# Fitting a helical minibinder to a Streptomyces VOC family protein

How does a small helical protein cover a greasy surface while accommodating the polar groups within and around it? That is the problem posed by this site on a VOC family protein from Streptomyces, where strands and loops present methionine, leucine, isoleucine and proline beside tyrosines and charged side chains.

Target sequence: MATTTTDDASPTAVGPRWASLASTDPHAVASFYRAVLGWAITETSGRLIASAAGKPVADITTADGFAGWLIHFDVDDLDTALTAVSEAAGAVLPSADGGSVETAVVTDPNGTRFALRAPATRHRERPAHGTLAWGELITDDVDTSAAFYRDAFGWGLTGPSGSLGRREWQTHGRSFSGLLPRPPAMPAETPAYWDVYFAVDDIEAAATASTEHGGTRLMPPMPIEIGTITVFLDPAGAVFTLVQLTTEEAAA

Starting binder: MDPRKIARAALPFMARFVSTFRVSDEELRRFIEDMREFFRERLPDGEAEDLLDEFEEILREIHRENQR

Structure prediction before any mutation:
């Protein structure tokens, strides 16, 4: 009954704050990300926990079927969010490691995997080096996605832009991630997915470190409105995107 | 991994970013020049230019569409 949820009074974080990596070689990729992103790695209960700027930002575990990065979005209460996911025609996936009371893996109605993390933080933070800066949902079924994330989590969307009709997910009037209809250049069989962007202070230094530590660079640096990006495969083949924000974007 | 397969795997990401971030005409021209140099250094001689012409055509078309 109460309308005293903290979402009304506090800004959301800029972008999602956590991502999980399922890898076929967790320790090798942990060493890789330490070199590329400056992460401090600790091991707890069979999971490698990565910290950037003094805060935990990611975990790395052994792949069990799925391998790759899995984006997490914050929710206030996990049980409430899982009920909302199911009621909006998503699904809750079982956890192979017995689960965490603070996280769960789910799918949207298009089968897109992502995770939920509780409790949500109340403080807005700018992306710092080594932290998750942005997520981009690529999907063939934008209308089903828009309805699902609205109904399950109350997310808003900007109006469509450009010839592809790209939109941005919003909470409290602020964009934190993107929604992109699958570009025609992508193979038609590409599943819908959430792509992860990690912020770096110096993208060429990070790209050099990545190549030197077994990463495979997929493209040269590309200038974009908010900075510069490039894409890599880590040594175990997981894709990730680096972004160096402009000085103005980094200070915001 | 086969360098050609790596280049092909990269095309969707380049296409997505041109679609996503609305680069200027000059930014696109520079990126295409850098992209062609990047892949020439990584692909076998004699076959890079046809693949890179294809990539450039795709990216320029996406850019034109995105500016409408």
């Amino acid at each position: 009954m109460a309308t005293t949820t903290t979402d009304d009074a506090s800004p959301t974080a800029v972008g999602p704050r956590w991502a999980s990596l399922a890898s076929t070689d967790p320790h090798a990729v942990a060493s890789f990300y330490r070199a590329v992103l400056g992460w401090a790695i600790t091991e707890t209960s069979g999971r490698l926990i990565a910290s950037a700027a003094g805060k935990p930002v990611a975990d790395i575990t052994t792949a069990d079927g799925f391998a790759g990065w899995l984006i997490h979005f914050d929710v206030d209460d996990l049980d409430t969010a899982l009920t909302a996911v199911s009621e909006a025609a998503g699904a809750v996936l079982p956890s192979a490691d017995g689960g965490s009371v603070e996280t769960a893996v789910v799918t949207d109605p298009n089968g897109t995997r992502f995770a939920l993390r509780a409790p949500a933080t109340r403080h807005r933070e700018r992306p710092a080096h080594g932290t998750l800066a942005w997520g981009e949902l690529i999907t063939d079924d934008v209308d089903t996605s828009a309805a699902f994330y609205r109904d399950a989590f109350g997310w808003g969307l900007t109006g469509p832009s450009g010839s592809l009709g790209r939109r941005e997910w919003q909470t409290h009037g602020r964009s934190f991630s993107g929604l992109l209809p699958r570009p025609p250049a992508m193979p038609a069989e590409t599943p819908a997915y959430w792509d992860v962007y990690f912020a770096v202070d110096d993208i060429e230094a990070a790209a050099t470190a990545s190549t030197e530590h077994g990463g495979t660079r997929l493209m040269p640096p590309m200038p974009i409105e908010i900075g510069t990006i490039t894409v890599f495969l880590d040594p175990a083949g997981a894709v990730f995107t680096l972004v160096q924000l402009t000085t103005e974007e980094a200070a915001a | 991994m086969d360098p050609r397969k790596i280049a092909r795997a990269a095309l969707p990401f380049m296409a997505r970013f041109v679609s996503t971030f609305r680069v200027s005409d000059e930014e696109l021209r520079r990126f295409i020049e850098d992209m062609r140099e990047f892949f020439r250094e990584r692909l076998p001689d004699g076959e890079a230019e046809d693949l890179l012409d294809e990539f450039e055509e795709i990216l320029r078309e996406i850019h034109r569409e995105n500016q409408r």

All structures and outcomes here are computed, so statements about binding describe how good an interface is predicted to be, with no experiment behind them.

Each variant is compared with the template, the best design so far. The binder has 68 residues, so every residue numbered above 100 belongs to the target. At the start, the binder's helix 1 lies across the target's strands, and helix 2 follows the stretch from R217 to P223.

## The end of helix 1 and the tip of helix 3

Q: Binder residue S19 rests against the target's L164. What does S19P do?

A: Predicted binding is weaker, and the template keeps serine. The variant cannot be placed on the target with any certainty. Proline lacks a backbone amide hydrogen and may distort the end of helix 1.

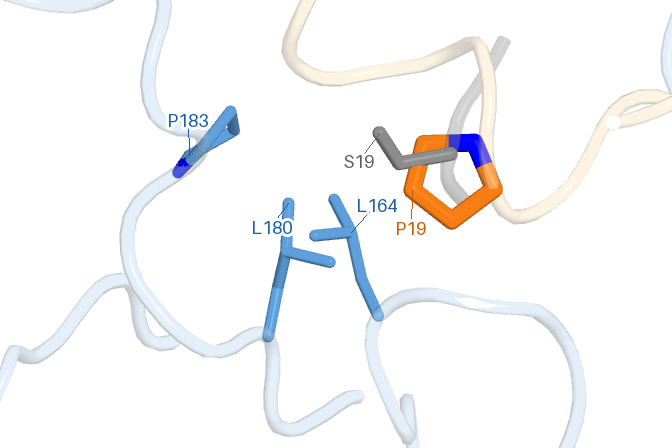
S19P near L164, L180 and P183, with the old side chain in gray, the new one in orange and target residues in blue. Dashes in these pictures mark polar contacts in a single prediction; only those that persist from model to model count as bonds in the text.

Q: N66, in helix 3, only grazes the target's G162 and S163. How does N66K fare?

A: It is predicted to diminish binding and is dropped. Lysine makes the same faint contacts, while elsewhere I58 meets A185 and F31 loses M222. The local contacts do not explain the result.

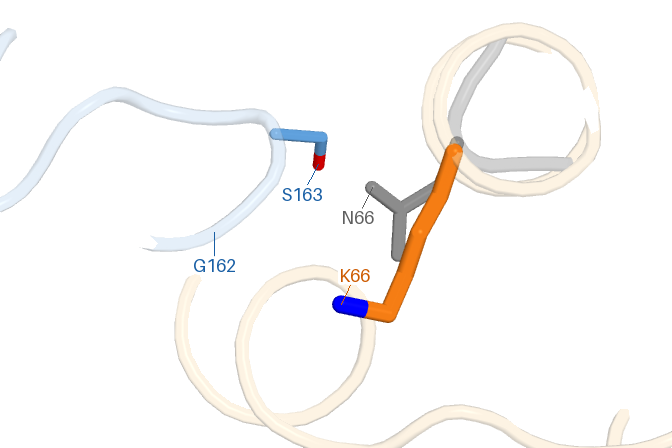
N66K beside target residues G162 and S163, with the old binder laid onto the new pose.

Q: T20 lies against the target's R166. What follows from T20A?

A: Predicted binding is stronger, and T20A enters the template. Alanine contacts L180, and neighboring S19 gains P183. A small nonpolar side chain probably lets this end of the helix settle against the leucine.

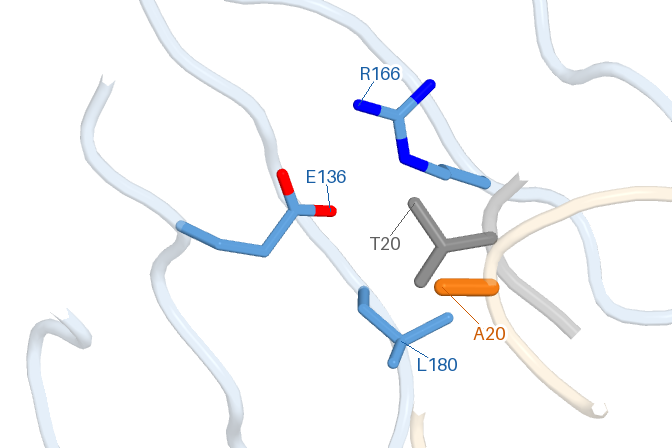
T20A with target residues E136, R166 and L180.

Q: With A20 now touching L180, what does A20L do?

A: Predicted binding is much weaker, so alanine stays. Leucine meets I224 and E225 instead, and the binder moves, separating F13 from L218 and V239, and M14 from M219. The space beside L180 seems too tight for a side chain this large.

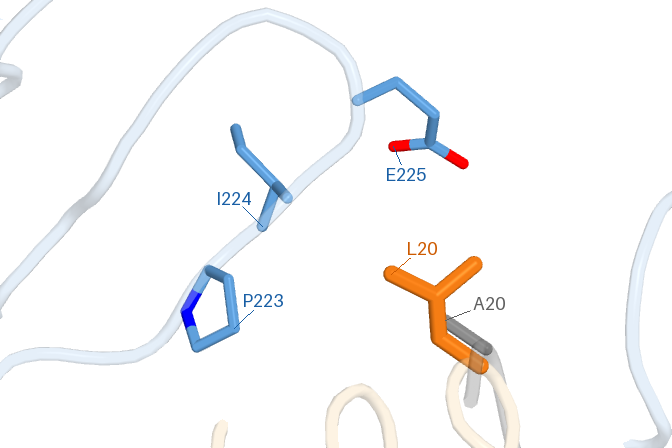
A20L near target residues P223, I224 and E225, with the old binder overlaid on the new pose.

## Helix 2 and the polar patch beneath helix 1

Q: D34, in helix 2, touches the target's P220. What happens with D34F?

A: The edit is predicted to diminish binding sharply and is discarded. The ring reaches R217, M219 and P220, but the binder is repositioned, and F17 loses Y197, V18 loses M222 and S19 loses P183. Extra contact on helix 2 apparently comes at the expense of helix 1.

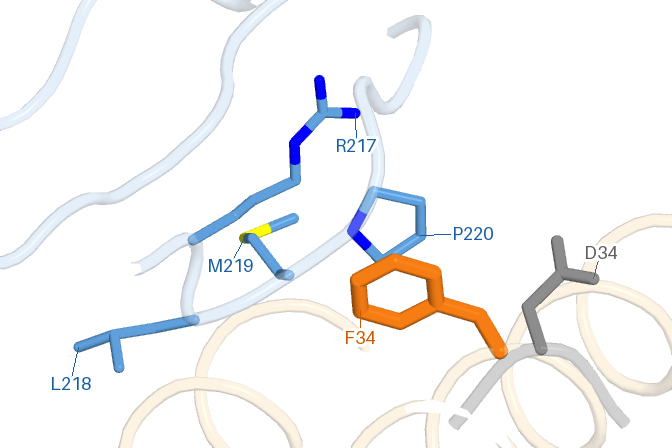
D34F along target residues R217 to P220, with the old binder superimposed on the new pose.

Q: In the current template, R16 contacts I138 and M186 and hydrogen-bonds to Y193. What does R16K change?

A: It is predicted to boost binding and is carried forward. Lysine lies along I138 and L180 and forms a salt bridge with D195, although a backbone hydrogen bond between N66 and S163 disappears. Arginine reaches D195 in the starting design, so lysine may simply suit that aspartate better once A20 is present.

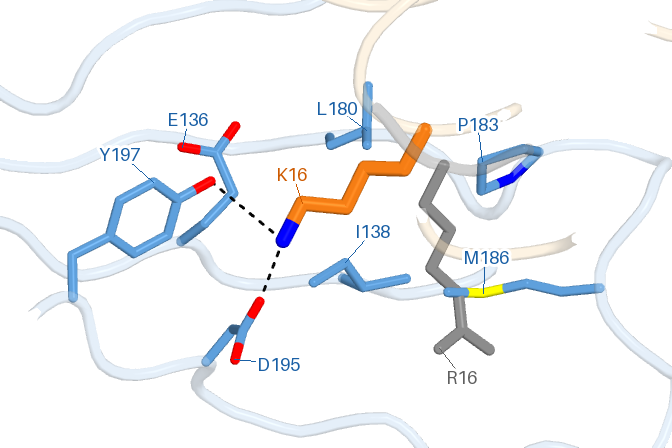
R16K among target residues including I138, L180, M186, D195 and Y197.

Q: E27 leans on the target's P223. What is the effect of E27D?

A: Predicted binding is about the same, and glutamate stays. Aspartate still reaches P223, though F21 loses R166. With the charge and the local contact preserved, side-chain length seems to matter little here.

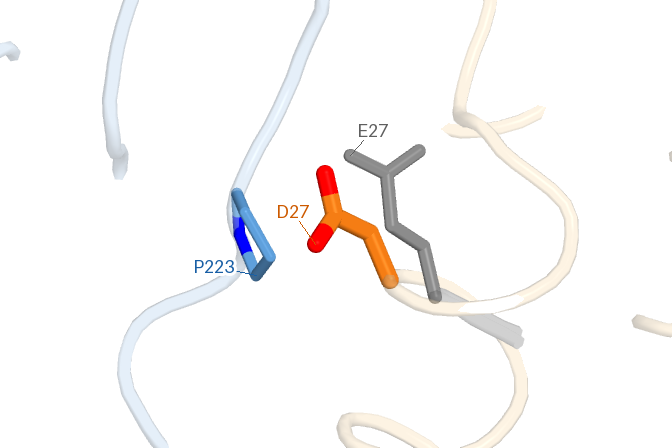
E27D next to target residue P223.

Q: R22 skims G162 and E225, F38 covers R217 through P220, and E65 brushes S163. How does R22K+F38N+E65L fare?

A: Predicted binding is far weaker, and none of the edits is kept. K22 and L65 find no lasting partner, and N38 only grazes T216 and R217. The binder changes position, losing helix 1 contacts with I138, Y197 and M219. Removing the F38 ring is the likeliest cause, but no variant tests it alone.

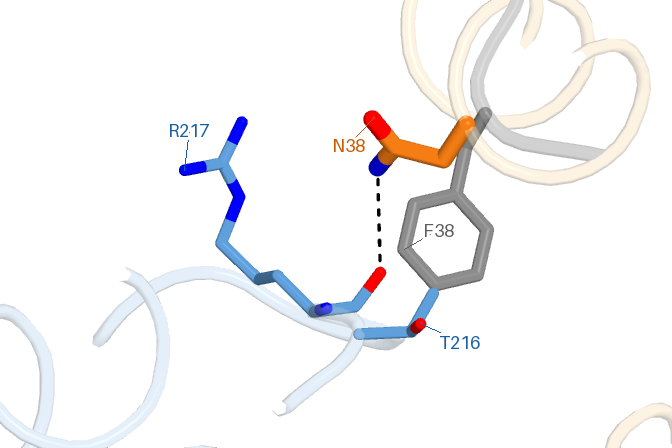
F38N near target residues T216 and R217, with the old binder laid onto the new pose.

## The middle of helix 1 and its surroundings

Q: A10 sits against the target's L218. What does A10G do?

A: This edit is predicted to boost binding, and it joins the template. Glycine hardly reaches L218, while F38 loses that leucine and E27 loses P223. These contacts do not explain the gain, and glycine usually destabilizes a helix. Perhaps removing the methyl group eases the fit nearby.

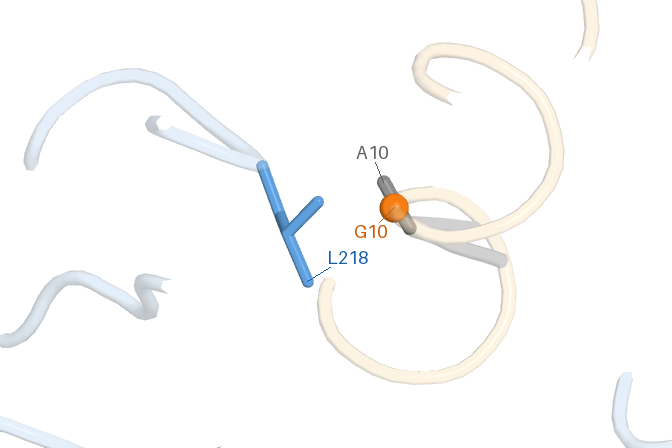
A10G beside target residue L218.

Q: F17 is surrounded by the target's Y197, M219, M222, I229 and V231. What comes of F17N?

A: Predicted binding is much weaker, and phenylalanine stays. Asparagine retains only M222 and I229. M14 and K16 gain partners, but V18, S19 and A20 each lose a contact. A small polar amide probably cannot fill this hydrophobic hollow or repay the cost of shedding water.

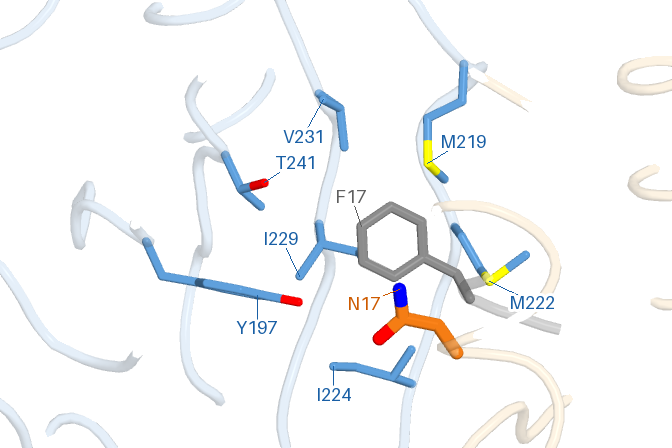
F17N among target residues including Y197, M219, M222, I229 and V231.

Q: P12 touches M186; K16 contacts I138, L180 and M186 and pairs with D195; E27 now has no consistent partner. What about P12I+K16I+E27F?

A: Predicted binding is essentially unchanged, so the template stands. I12 meets M186, E189 and T190, I16 meets I138 and T190, and F27 covers M222 and P223. The D195 salt bridge is gone and F17 loses Y197, but R8 pairs with E189. Gains and losses may be cancelling out.

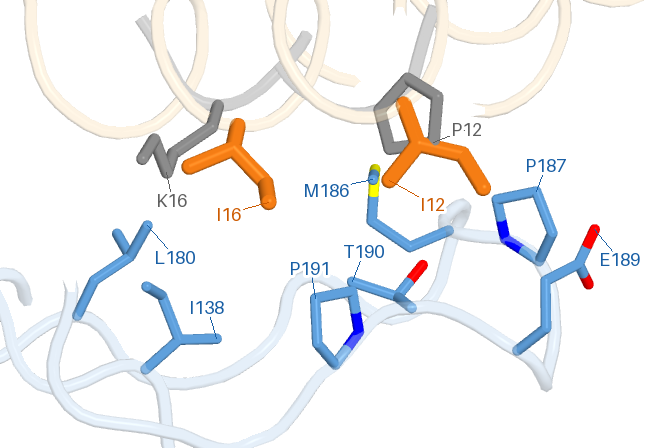
K16I and P12I with target residues including I138, L180, M186, E189 and T190.

Q: Starting again from P12 against M186, what does P12Q do?

A: It leaves predicted binding about level and is not adopted. Glutamine touches P187 instead, and F38 regains L218. This edge of the interface appears able to trade one loop contact for another.

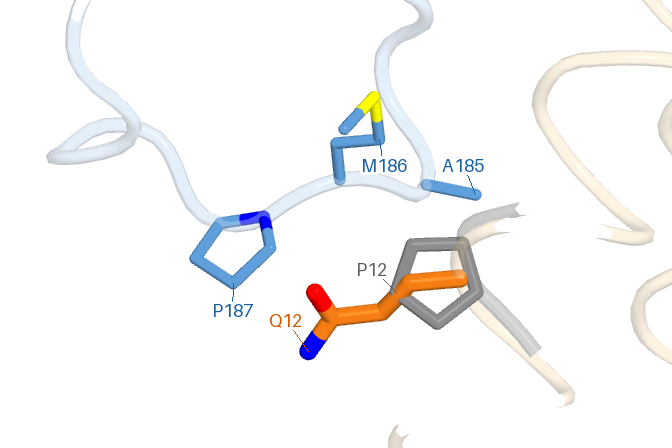
P12Q beside target residues A185, M186 and P187.

Q: K16 pairs with D195 amid I138, L180 and M186, F21 contacts R166 and I224, and F39 brushes L218. What results from K16V+F21M+F39Y?

A: The combination is predicted to diminish binding greatly and is set aside. V16 touches L180 and P183, M21 touches I224 and E225, and Y39 hydrogen-bonds to the L218 backbone. The salt bridge disappears, and F17 loses Y197 and V231. A looser fit around F17 may contribute, but the edits cannot be separated, and the variant containing K16I shows that losing the bridge need not be costly.

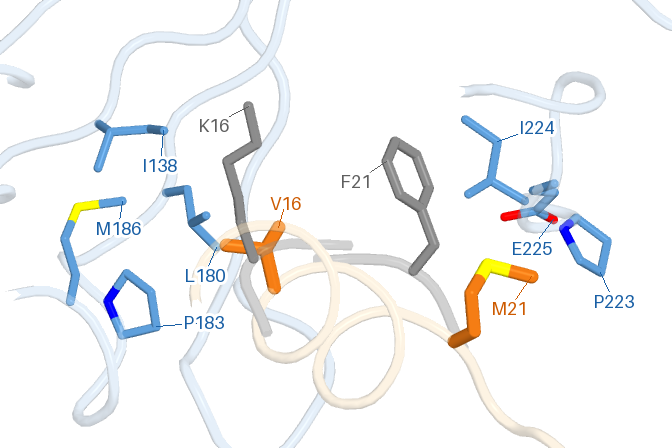
K16V and F21M with target residues including L180, P183, I224 and E225.

## Side chains facing the target's M186 and L218 loops

Q: F13 lies on the target's L218, V231 and V239. How does F13Y compare?

A: Predicted binding is similar, and the template is retained. Tyrosine keeps the same partners, and F38 picks up L218. The added hydroxyl seems to be accommodated without offering anything useful.

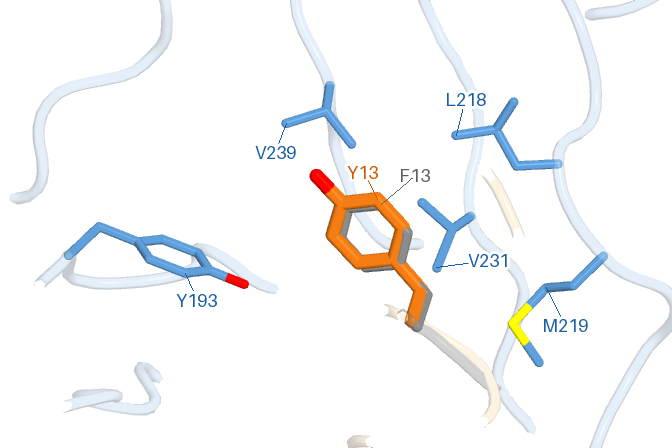
F13Y with target residues Y193, L218, M219, V231 and V239.

Q: P12 still has M186 as its partner. What does P12Y bring?

A: There is no clear change in predicted binding, so proline stays. Tyrosine spreads over A185, M186 and P187, and F38 again reaches L218. Covering more of this loop apparently adds little.

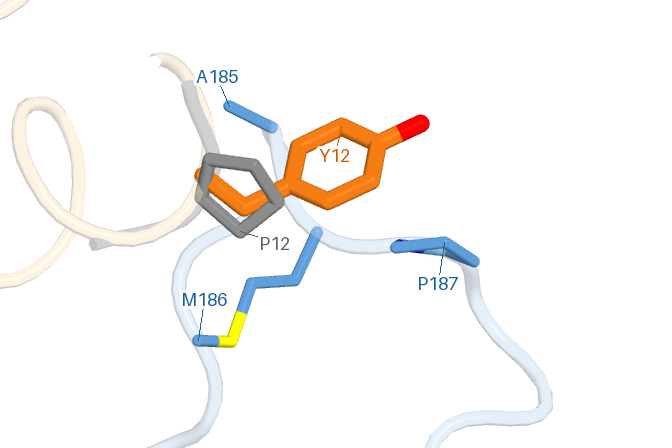
P12Y alongside target residues A185, M186 and P187.

Q: The binder's M14 meets the target's M219. What happens with M14V?

A: Predicted binding is far weaker, and methionine is kept. Valine also touches M219, so the contacts alone do not account for the drop. Being short and branched near the backbone, it may fill the space less well and support the helix poorly.

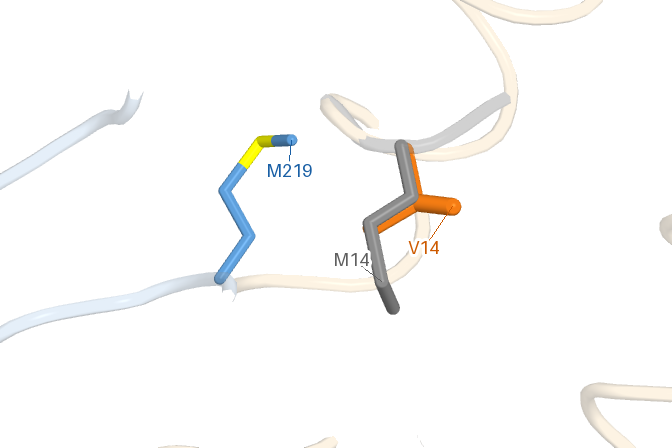
M14V next to target residue M219.

Q: F13 contacts L218, V231 and V239, F31 spans M219, P220 and M222, and M35 grazes P220. How does F13Y+F31L+M35V fare?

A: Together the edits are predicted to diminish binding severely, and all are dropped. Y13 keeps its partners and V35 rests on P220, but L31 holds only M222. Since F13Y alone is neutral, suspicion falls on helix 2, through lost coverage of the target, altered packing within the binder, or both.

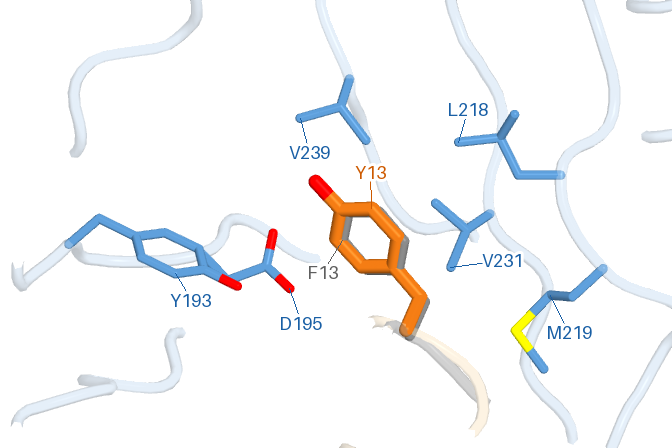
F13Y amid target residues including Y193, D195, L218, V231 and V239.

Q: P12 touches M186, F13 rests on L218, V231 and V239, and V23, in the loop after helix 1, skims P223. What does P12A+F13V+V23F do?

A: Predicted binding is stronger, and this variant becomes the template. A12 keeps M186, V13 retains only V231, and F23 reaches M222 and I224. Elsewhere F38 regains L218 and V18 loses M222. The new ring may more than replace the one removed, and alanine may steady the helix, but no single edit can be credited.

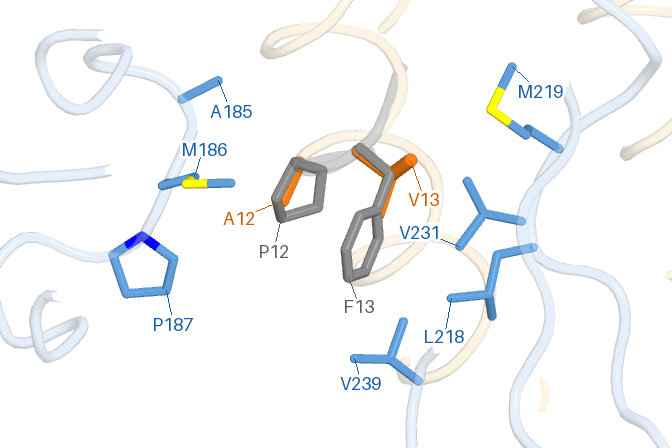
F13V and P12A with target residues including M186, L218, V231 and V239.

## The whole interface

The best design overall carries A10G+P12A+F13V+R16K+T20A+V23F. Its predicted binding is much stronger than that of the starting binder, and its interface is modelled with confidence.

Final binder: MDPRKIARAGLAVMAKFVSAFRFSDEELRRFIEDMREFFRERLPDGEAEDLLDEFEEILREIHRENQR

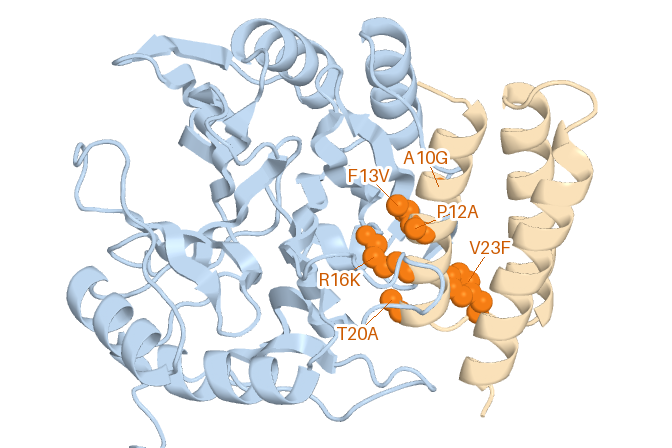
The final complex, with the target in pale blue, the binder in pale orange and side chains that differ from the start as orange spheres.

The predictions favor a binder that surrounds the target's M219 and M222 with large hydrophobic side chains. F17 occupies the hollow lined by Y197, I229 and V231, and M14 lies against M219; single edits support keeping both. F31 and F38 cover the stretch from R217 to M222, and F23 extends the cover to I224, though the evidence for these rings comes from combined edits.

Around that core, the predictions favor small residues where helix 1 approaches the target: glycine at binder position 10 and alanine at 20. Lysine suits position 16, where its carbon chain meets I138 and L180 and its charge meets D195, although other contacts may compensate for its absence. Position 12 accepts varied side chains, 27 appears tolerant, and 13 takes phenylalanine, tyrosine or, alongside other edits, valine.

The changes to avoid are proline at 19, bulky hydrophobic residues at 20 or 34, valine at 14, lysine at 66, and a small polar residue at 17 or, probably, 38. Added contact appears worthwhile only when the hydrophobic core stays seated on the target.